The binder covers a surface of ribosomal-protein-alanine acetyltransferase, from Gammaproteobacteria, that runs from the N-terminal strand across one face of a long helix to the C-terminal tail.

Target sequence: MIIRPLAVTDAPLVHDFFVRNWHHLKPWVPQLAVSYKDAAQCASGVTRLVEAAQSGSSIRFLLLTDDQTQLVASCTLSQIVHGPFQACYMGYDIDAAYEGKGLMRALCQHAIAHAFGPLKLHRIMANYMPHNNRSARLLKRLGFKIEGVAQNYLEINGRWENHVLTALTHHQSPTSRFQ

Starting binder, a 126-residue nanobody: EVQLVESGGGLVQAGDSLRLSCTASGRDIIILIAAWFRQAPGKEREFVSVIWWSTGATDYADSVRGRFSISADSAKNTVYLQMNSLKPEDTAVYYCAVEVLEIDLEYDYGRVYVHWGQGTQVTVSS

Folding the sequences together gives this model.
Amino acid sequence: MIIRPLAVTDAPLVHDFFVRNWHHLKPWVPQLAVSYKDAAQCASGVTRLVEAAQSGSSIRFLLLTDDQTQLVASCTLSQIVHGPFQACYMGYDIDAAYEGKGLMRALCQHAIAHAFGPLKLHRIMANYMPHNNRSARLLKRLGFKIEGVAQNYLEINGRWENHVLTALTHHQSPTSRFQ
Amino acid sequence: EVQLVESGGGLVQAGDSLRLSCTASGRDIIILIAAWFRQAPGKEREFVSVIWWSTGATDYADSVRGRFSISADSAKNTVYLQMNSLKPEDTAVYYCAVEVLEIDLEYDYGRVYVHWGQGTQVTVSS
Repeated sequence: MIIRPLAVTDAPLVHDFFVRNWHHLKPWVPQLAVSYKDAAQCASGVTRLVEAAQSGSSIRFLLLTDDQTQLVASCTLSQIVHGPFQACYMGYDIDAAYEGKGLMRALCQHAIAHAFGPLKLHRIMANYMPHNNRSARLLKRLGFKIEGVAQNYLEINGRWENHVLTALTHHQSPTSRFQ
Repeated sequence: EVQLVESGGGLVQAGDSLRLSCTASGRDIIILIAAWFRQAPGKEREFVSVIWWSTGATDYADSVRGRFSISADSAKNTVYLQMNSLKPEDTAVYYCAVEVLEIDLEYDYGRVYVHWGQGTQVTVSS
């Protein structure tokens, strides 16, 4: 498997991932992401994500099969803000066939290391619906702490859903992983 | 498990350049972060440089910034350290270190770990 940033040419992989995993993702997917079922709208969304990476406001990491024909998982740092805030949001998803193998955790750890290292951020926020037990367990293992609940945070399947708010703060050296 | 092969060390004069190489091999591994460290005789091992594999982002210790350059060739699973304007105080054993994700889908197994190379000697005479 390989890890790399999203490229414009990955739109077919993103579309295939979303279509293959729709039944698994449907309970959790924000209303805006539903358009990714359409290949042309998915391609437009991927282009916007790549443009956001070029401008430094977002970056999406992909976990791919060795031949790069299948998207296994993604982890996105979004709304990257520098200056006194020095924070971003983190979102993630994984192919149902690859769950429970430590892959999502490893990809998130890589994205977190990038946020605190090259991006020089001090805070990462990740939010989840209260009954999303997989996200709750993942974020706890990654060291995120609960900070509250946001009322009607995102529209999912036609309803505005509450979200648990979590954050991870960090000031360690980028080389601490080698000690 | 990952294996590292380091090369490119040697004896050079102050002001010279050297290029170190470190090639990672192993079944079903992903390099996440690669780094160079060094240890001079009687001193503690110190950080030299790091590269984040997926983005190519880099960082350096202040003592080498502007003189050393880290890079990667993803197709060859190889990290390089280009050392320019070498000084006698750069004399050390240089170690490659990698953080890898190792995946064995047959056994529902994936783990992240660090592996160190054996080191290569760099000697800079005045």

Numbering is sequential along each chain, and residues belong to the binder unless assigned to the target. All structures and effects on binding are computed predictions, not measurements.

At the start, CDR1 reaches both ends of the target chain, CDR2 lies along the long helix, and CDR3 stretches from the target's Lys101 to its Phe178. Each mutant is made from the best design so far, the current lead, and compared with it.

Entry for tyrosine in place of Trp52 and leucine in place of Ser54: relative to the starting design, predicted binding deteriorates sharply. In CDR2, Trp52 rests against the target's Gly117, Pro118 and Pro174, and Ser54 hydrogen-bonds to the target's His110. The mutant cannot be placed reliably, so its contacts are unknown, but a smaller ring and a lost hydroxyl are both plausible costs.

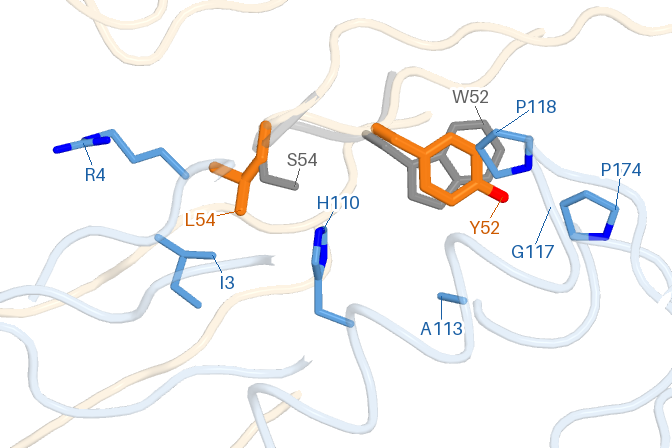
Tyrosine in place of Trp52 and leucine in place of Ser54, with old side chains gray, new ones orange, and target residues including His110, Pro118 and Pro174 blue. Dashes in these pictures mark polar contacts in a single prediction; the description keeps to bonds found in a majority of the models.

In our computational screen, tryptophan in place of Ile30 with valine in place of Ile33 is predicted to weaken binding greatly. These CDR1 isoleucines hold separate patches: Ile30 meets the target's Met1, Ile2 and Ile3, and Ile33 its Arg177 and Phe178. No dependable complex emerges. Crowding at the first patch or underfilling at the second could be responsible.

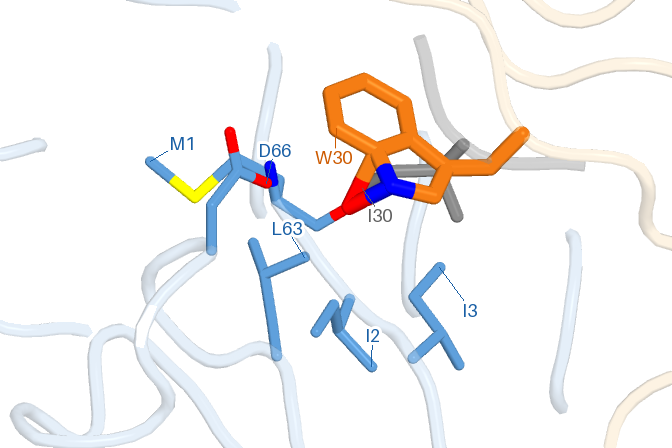
Tryptophan in place of Ile30, with the target's Met1, Ile2, Ile3, Leu63 and Asp66.

Under phenylalanine in place of Ile30 and glycine in place of Ser54, modelled binding is far worse. The binder's position becomes uncertain. A rigid ring may fit the target's first strand less well than isoleucine, and glycine has no side chain to bond with the target's His110.

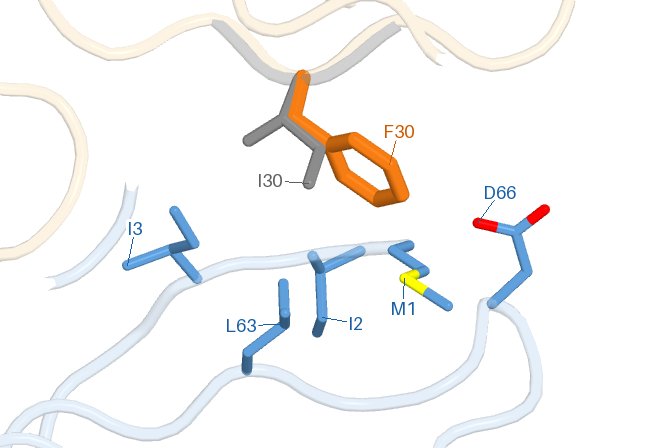
Phenylalanine in place of Ile30, laid onto the earlier design's pose beside the target's Met1, Ile2 and Ile3.

When aspartate is introduced in place of both Ser54 and Gly110, predicted binding is severely weakened. Ser54 sits against the target's Ile3, Phe61 and His110, while Gly110 in CDR3 only grazes its Lys101. The new contacts cannot be trusted, but burying a charge in the largely nonpolar site around position 54 would probably be costly.

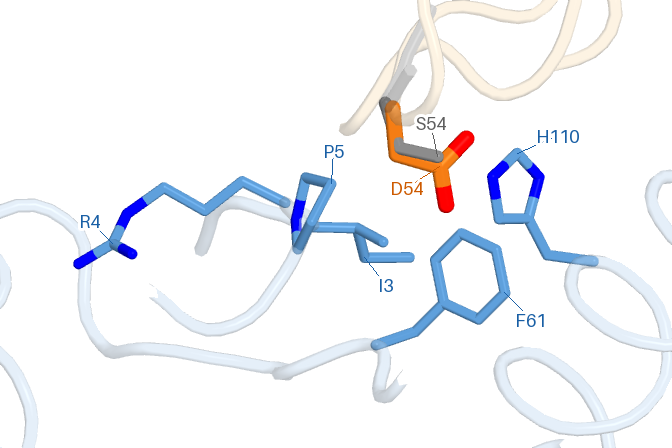
Aspartate in place of Ser54, laid onto the earlier design's pose near the target's Ile3, Phe61 and His110.

Phenylalanine in place of Leu32, with glycine in place of Asp108: a predicted improvement in binding. Leu32 in CDR1 touches only the target's His110, whereas the ring also reaches its Ile3 and Ala106, bridging strand and helix. Glycine in CDR3 gives up a salt bridge to the target's Lys101 and makes only glancing contact. Elsewhere, Tyr109 settles against the target's Lys101 and Val112 against its Gln109, while Ser54 loses its packing with the target's Phe61 and His110, and Leu105 leaves its Met1. Fuller nonpolar burial and a freer loop may each contribute. This mutant becomes the current lead.

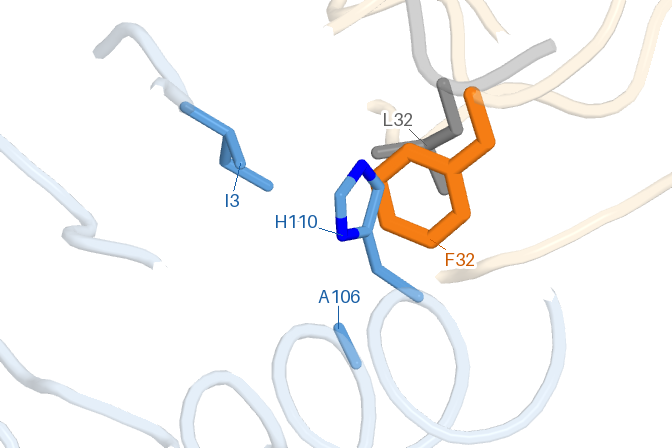
Phenylalanine in place of Leu32, with the target's Ile3, Ala106 and His110.

Glutamine in place of Leu105 with tryptophan in place of Tyr109 is expected to favor complex formation. Neither residue at CDR3 position 105 keeps a consistent hold on the target, so glutamine may simply suit an exposed site. The larger ring at 109 retains contact with the target's Lys101 and adds its Gly100. The two effects cannot be separated, and both mutations are carried forward.

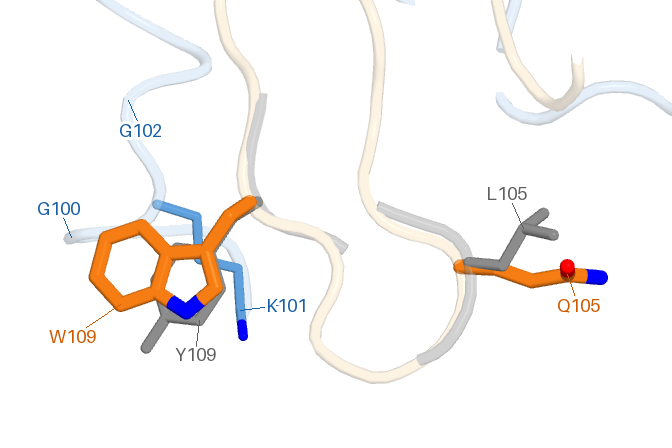
Glutamine in place of Leu105 and tryptophan in place of Tyr109, with the target's Gly100, Lys101 and Gly102.

Entry for leucine in place of Ile30 and proline in place of Glu99: relative to the current lead, computed binding deteriorates steeply. Glu99, early in CDR3, forms a salt bridge with the target's Arg177. Proline removes that charge and constrains the backbone, while leucine changes the shape presented to the target's first strand. With no trustworthy placement, either remains suspect.

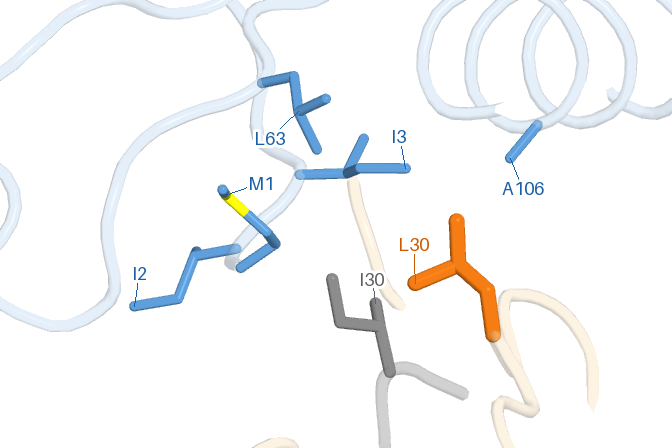
Leucine in place of Ile30, with the target's Met1, Ile2, Ile3, Leu63 and Ala106.

In the screen, isoleucine in place of Ala35 with tryptophan in place of Tyr107 is predicted to weaken binding. At the end of CDR1, isoleucine keeps alanine's contact with the target's Phe178 and adds its Thr175, and Glu99 now touches that phenylalanine too. Position 107 retains its backbone hydrogen bond to the target's Lys101. These contacts do not explain the decline.

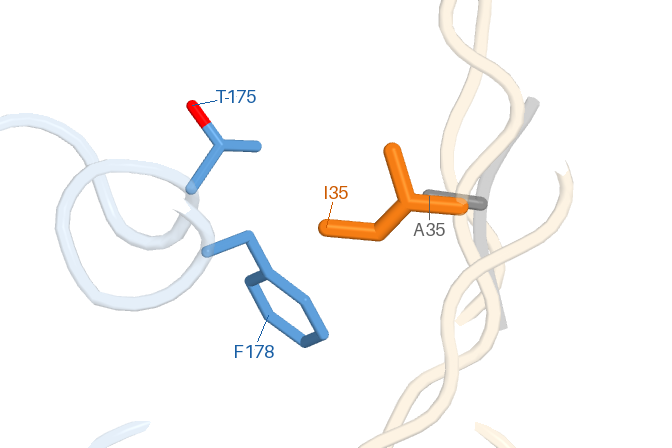
Isoleucine in place of Ala35, with the target's Thr175 and Phe178.

With aspartate in place of Trp52 and tyrosine in place of Trp109, predicted binding is much worse. No reliable arrangement is found. Tyrosine at 109 served in an earlier lead, so suspicion falls mainly on position 52, where a small charged group seems a poor substitute for a broad ring against the target's two prolines.

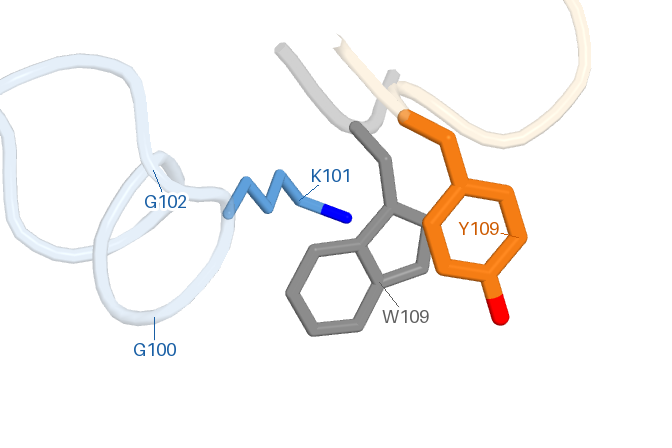
Tyrosine in place of Trp109, laid onto the earlier design's pose beside the target's Gly100, Lys101 and Gly102.

When valine in place of Ile30 and tyrosine in place of Phe32 enter the current lead, modelled binding is greatly weakened. Both original residues lean on the target's Ile3, and the mutant's contacts are unresolved. Valine may leave a gap, and tyrosine may push a hydroxyl into a mostly nonpolar site.

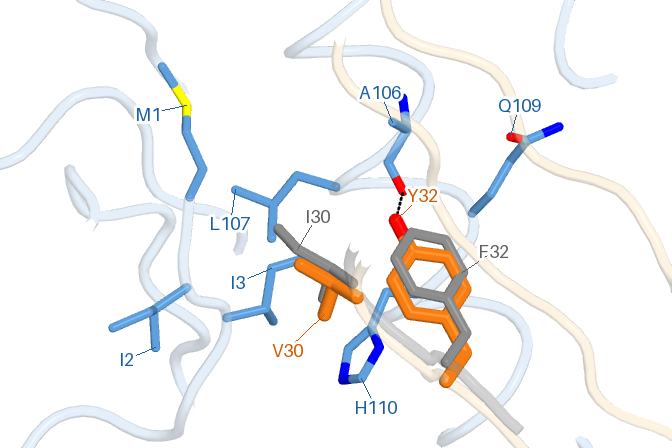
Valine in place of Ile30 and tyrosine in place of Phe32, with target residues including Ile3, Ala106 and His110.

Phenylalanine in place of Leu101, with alanine in place of Gly110: a large predicted impairment. In CDR3, Leu101 touches the target's Ala106, and the ring adds its Ile3 and Leu103. Alanine preserves the backbone hydrogen bond to the target's Lys101 and gains its Gly102 and Leu103, while Ser54 loses touch with its Ile3. The mostly added contacts do not account for so large a fall, though the extra bulk may strain the fit.

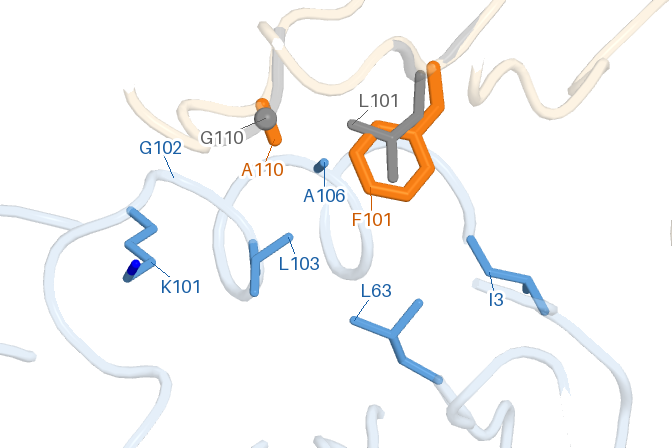
Phenylalanine in place of Leu101 and alanine in place of Gly110, with target residues including Ile3, Lys101, Leu103 and Ala106.

Leucine in place of Ala97 with serine in place of Gly108 is expected to strongly disfavor complex formation. Ala97, at the base of CDR3, lies against the target's Phe178, while Gly108 only brushes its Lys101 and Leu103. The complex is too uncertain to inspect, but leucine may take up room that the target's ring needs.

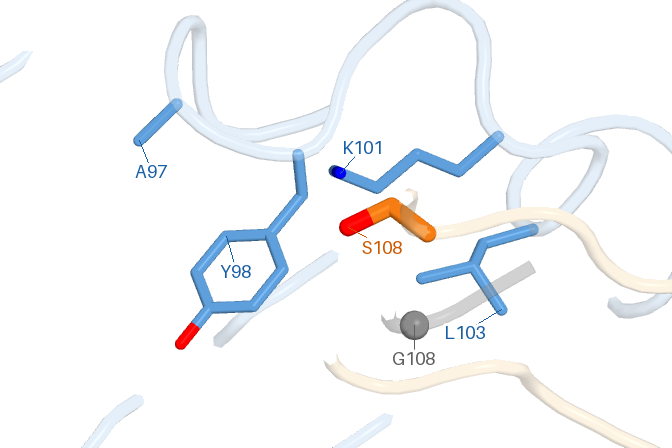
Serine in place of Gly108, laid onto the earlier design's pose near the target's Tyr98, Lys101 and Leu103.

Entry for aspartate in place of Ser54 and tyrosine in place of Leu101: predicted binding deteriorates severely. In the current lead, Ser54 touches the target's Ile3 and bonds to its His110, and Leu101 covers its Ala106. The mutant has no credible placement. It echoes the earlier results with a charge at 54 or a ring at 101, without isolating either.

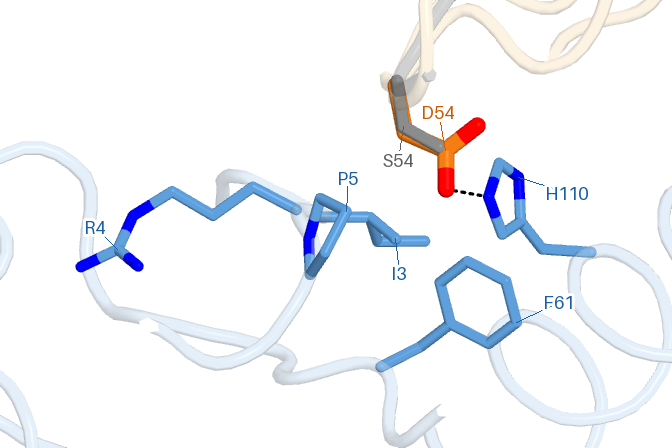
Aspartate in place of Ser54, with the target's Ile3, Pro5, Phe61 and His110.

In our screen, valine in place of both Thr55 and Trp109 is predicted to strengthen binding. Val55 in CDR2 meets the target's Phe61 and His114 just as threonine does, and exchanging a hydroxyl for a methyl plausibly suits those rings. Val109 merely skims the target's Lys101, so tryptophan's broader contact appears dispensable, at least in this pairing. Both mutations join the current lead.

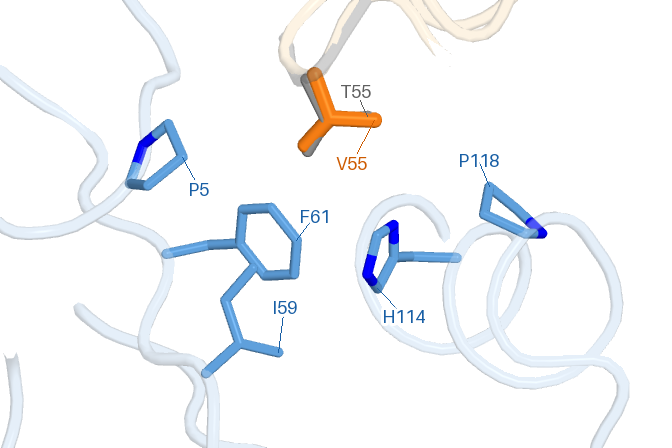
Valine in place of Thr55, with the target's Pro5, Ile59, Phe61, His114 and Pro118.

Under asparagine in place of Val109 and histidine in place of Gly110, computed binding is worse. Asparagine makes no lasting contact. Histidine lies against the target's Lys101 and Leu103 but lacks glycine's backbone hydrogen bond to that lysine. Tyr107 loses its own backbone bond there, and Ile103 parts from the target's Leu103, suggesting that the loop is less well seated.

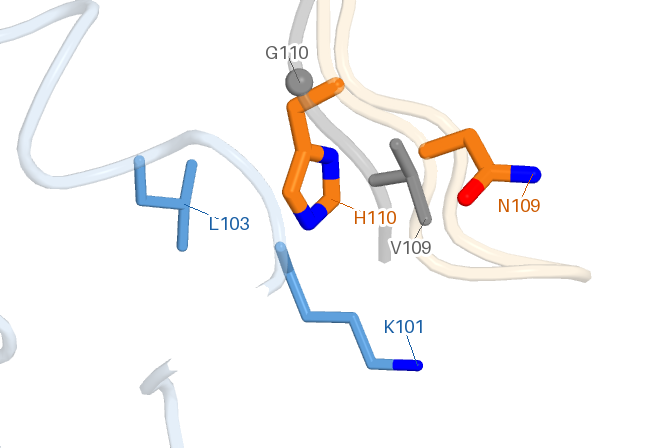
Asparagine in place of Val109 and histidine in place of Gly110, with the target's Lys101 and Leu103.

When glutamine in place of Trp52 and arginine in place of Val109 are introduced, predicted binding is drastically weakened. The binder's orientation is left in doubt. Glutamine probably cannot cover the target's Gly117, Pro118 and Pro174 as tryptophan does, and arginine may bring a like charge near its Lys101.

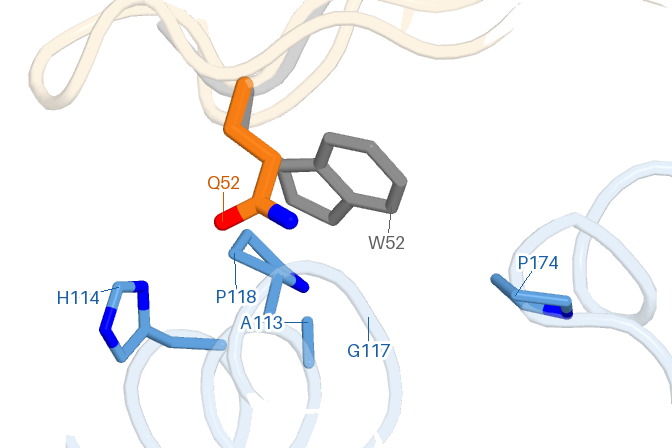
Glutamine in place of Trp52, laid onto the earlier design's pose beside the target's Gly117, Pro118 and Pro174.

Valine in place of Ile30, with isoleucine in place of Leu101: a major predicted impairment. Both mutations are conservative, yet no convincing complex results. The original contacts, with the target's first three residues and its Ala106 respectively, may depend on exact shape as well as nonpolar character.

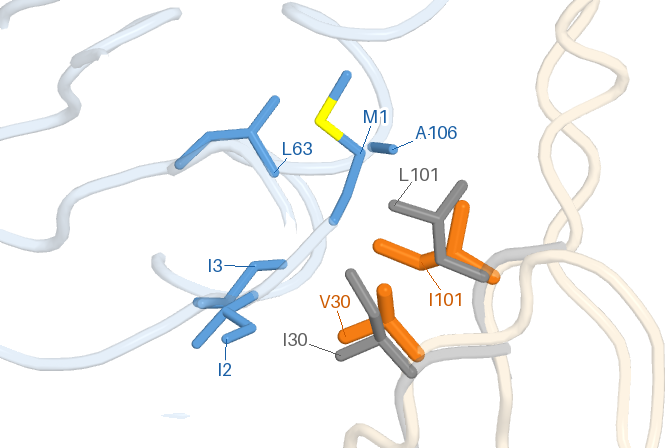
Valine in place of Ile30 and isoleucine in place of Leu101, with the target's Met1, Ile2, Ile3 and Ala106.

Aspartate in place of Tyr107 with tryptophan in place of Gly110 is expected to leave complex formation essentially unaffected. Aspartate loses the backbone hydrogen bond to the target's Lys101, but tryptophan keeps the one from position 110, and Val109 closes on that lysine. Tryptophan also reaches the target's Met1 and Leu103, just as Ile103 loses them. Gains and losses seem to cancel, and the current lead stands.

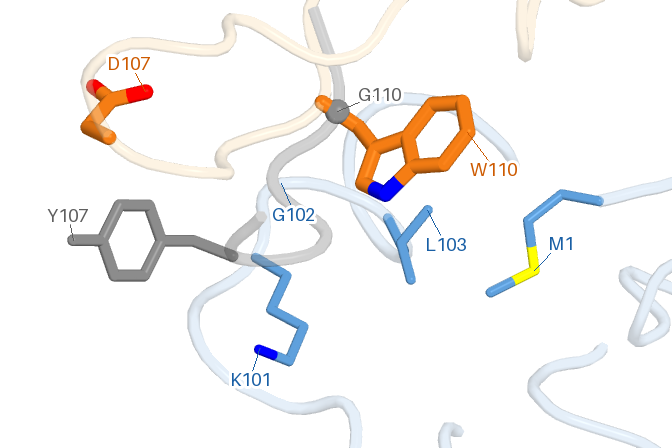
Aspartate in place of Tyr107 and tryptophan in place of Gly110, with the target's Met1, Lys101, Gly102 and Leu103.

The best design overall differs from the start by Phe32, Val55, Gln105, Gly108 and Val109. It is predicted to bind far better than the starting nanobody, with a confidently modelled interface.

Final sequence: EVQLVESGGGLVQAGDSLRLSCTASGRDIIIFIAAWFRQAPGKEREFVSVIWWSVGATDYADSVRGRFSISADSAKNTVYLQMNSLKPEDTAVYYCAVEVLEIDQEYGVGRVYVHWGQGTQVTVSS

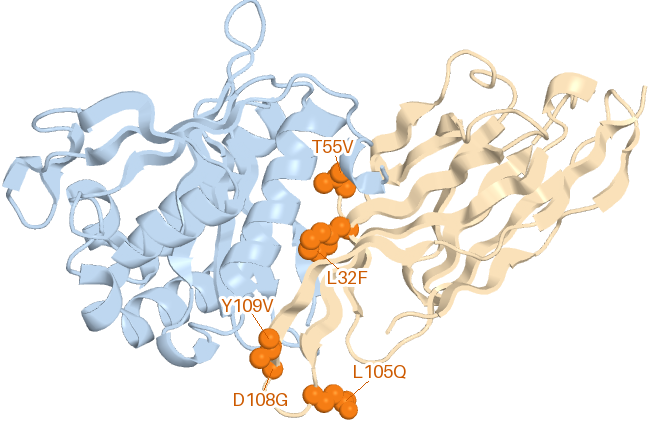
The whole final complex, with the target pale blue, the binder pale orange, and side chains that differ from the start as orange spheres.

Against this target, the predictions favor closely fitted nonpolar side chains over the strands and long helix. Ile30 covers the target's N-terminus, Phe32 spans its Ile3, Ala106 and His110, Leu101 meets its Ala106, Val55 its Phe61 and His114, and Trp52 its Pro118 and Pro174. The target's Phe178 nests among Ile33, Phe37, Val114, Trp116 and the small Ala35 and Ala97. The favored design also keeps a few polar links: Ser54 to the target's His110, Glu99 to its Arg177, and the backbone at 107 and 110 to its Lys101. Side chains at 105 and from 107 to 110 have more latitude.

Because the mutations come in pairs, the cautions are inferences. The predictions argue against reshaping Ile30 or Leu101, shrinking Trp52, replacing Ser54 or Glu99, adding a hydroxyl to Phe32, enlarging the alanines beside the target's Phe178, or losing both backbone bonds to its Lys101. They favor a precise fit over bulk that merely adds contacts.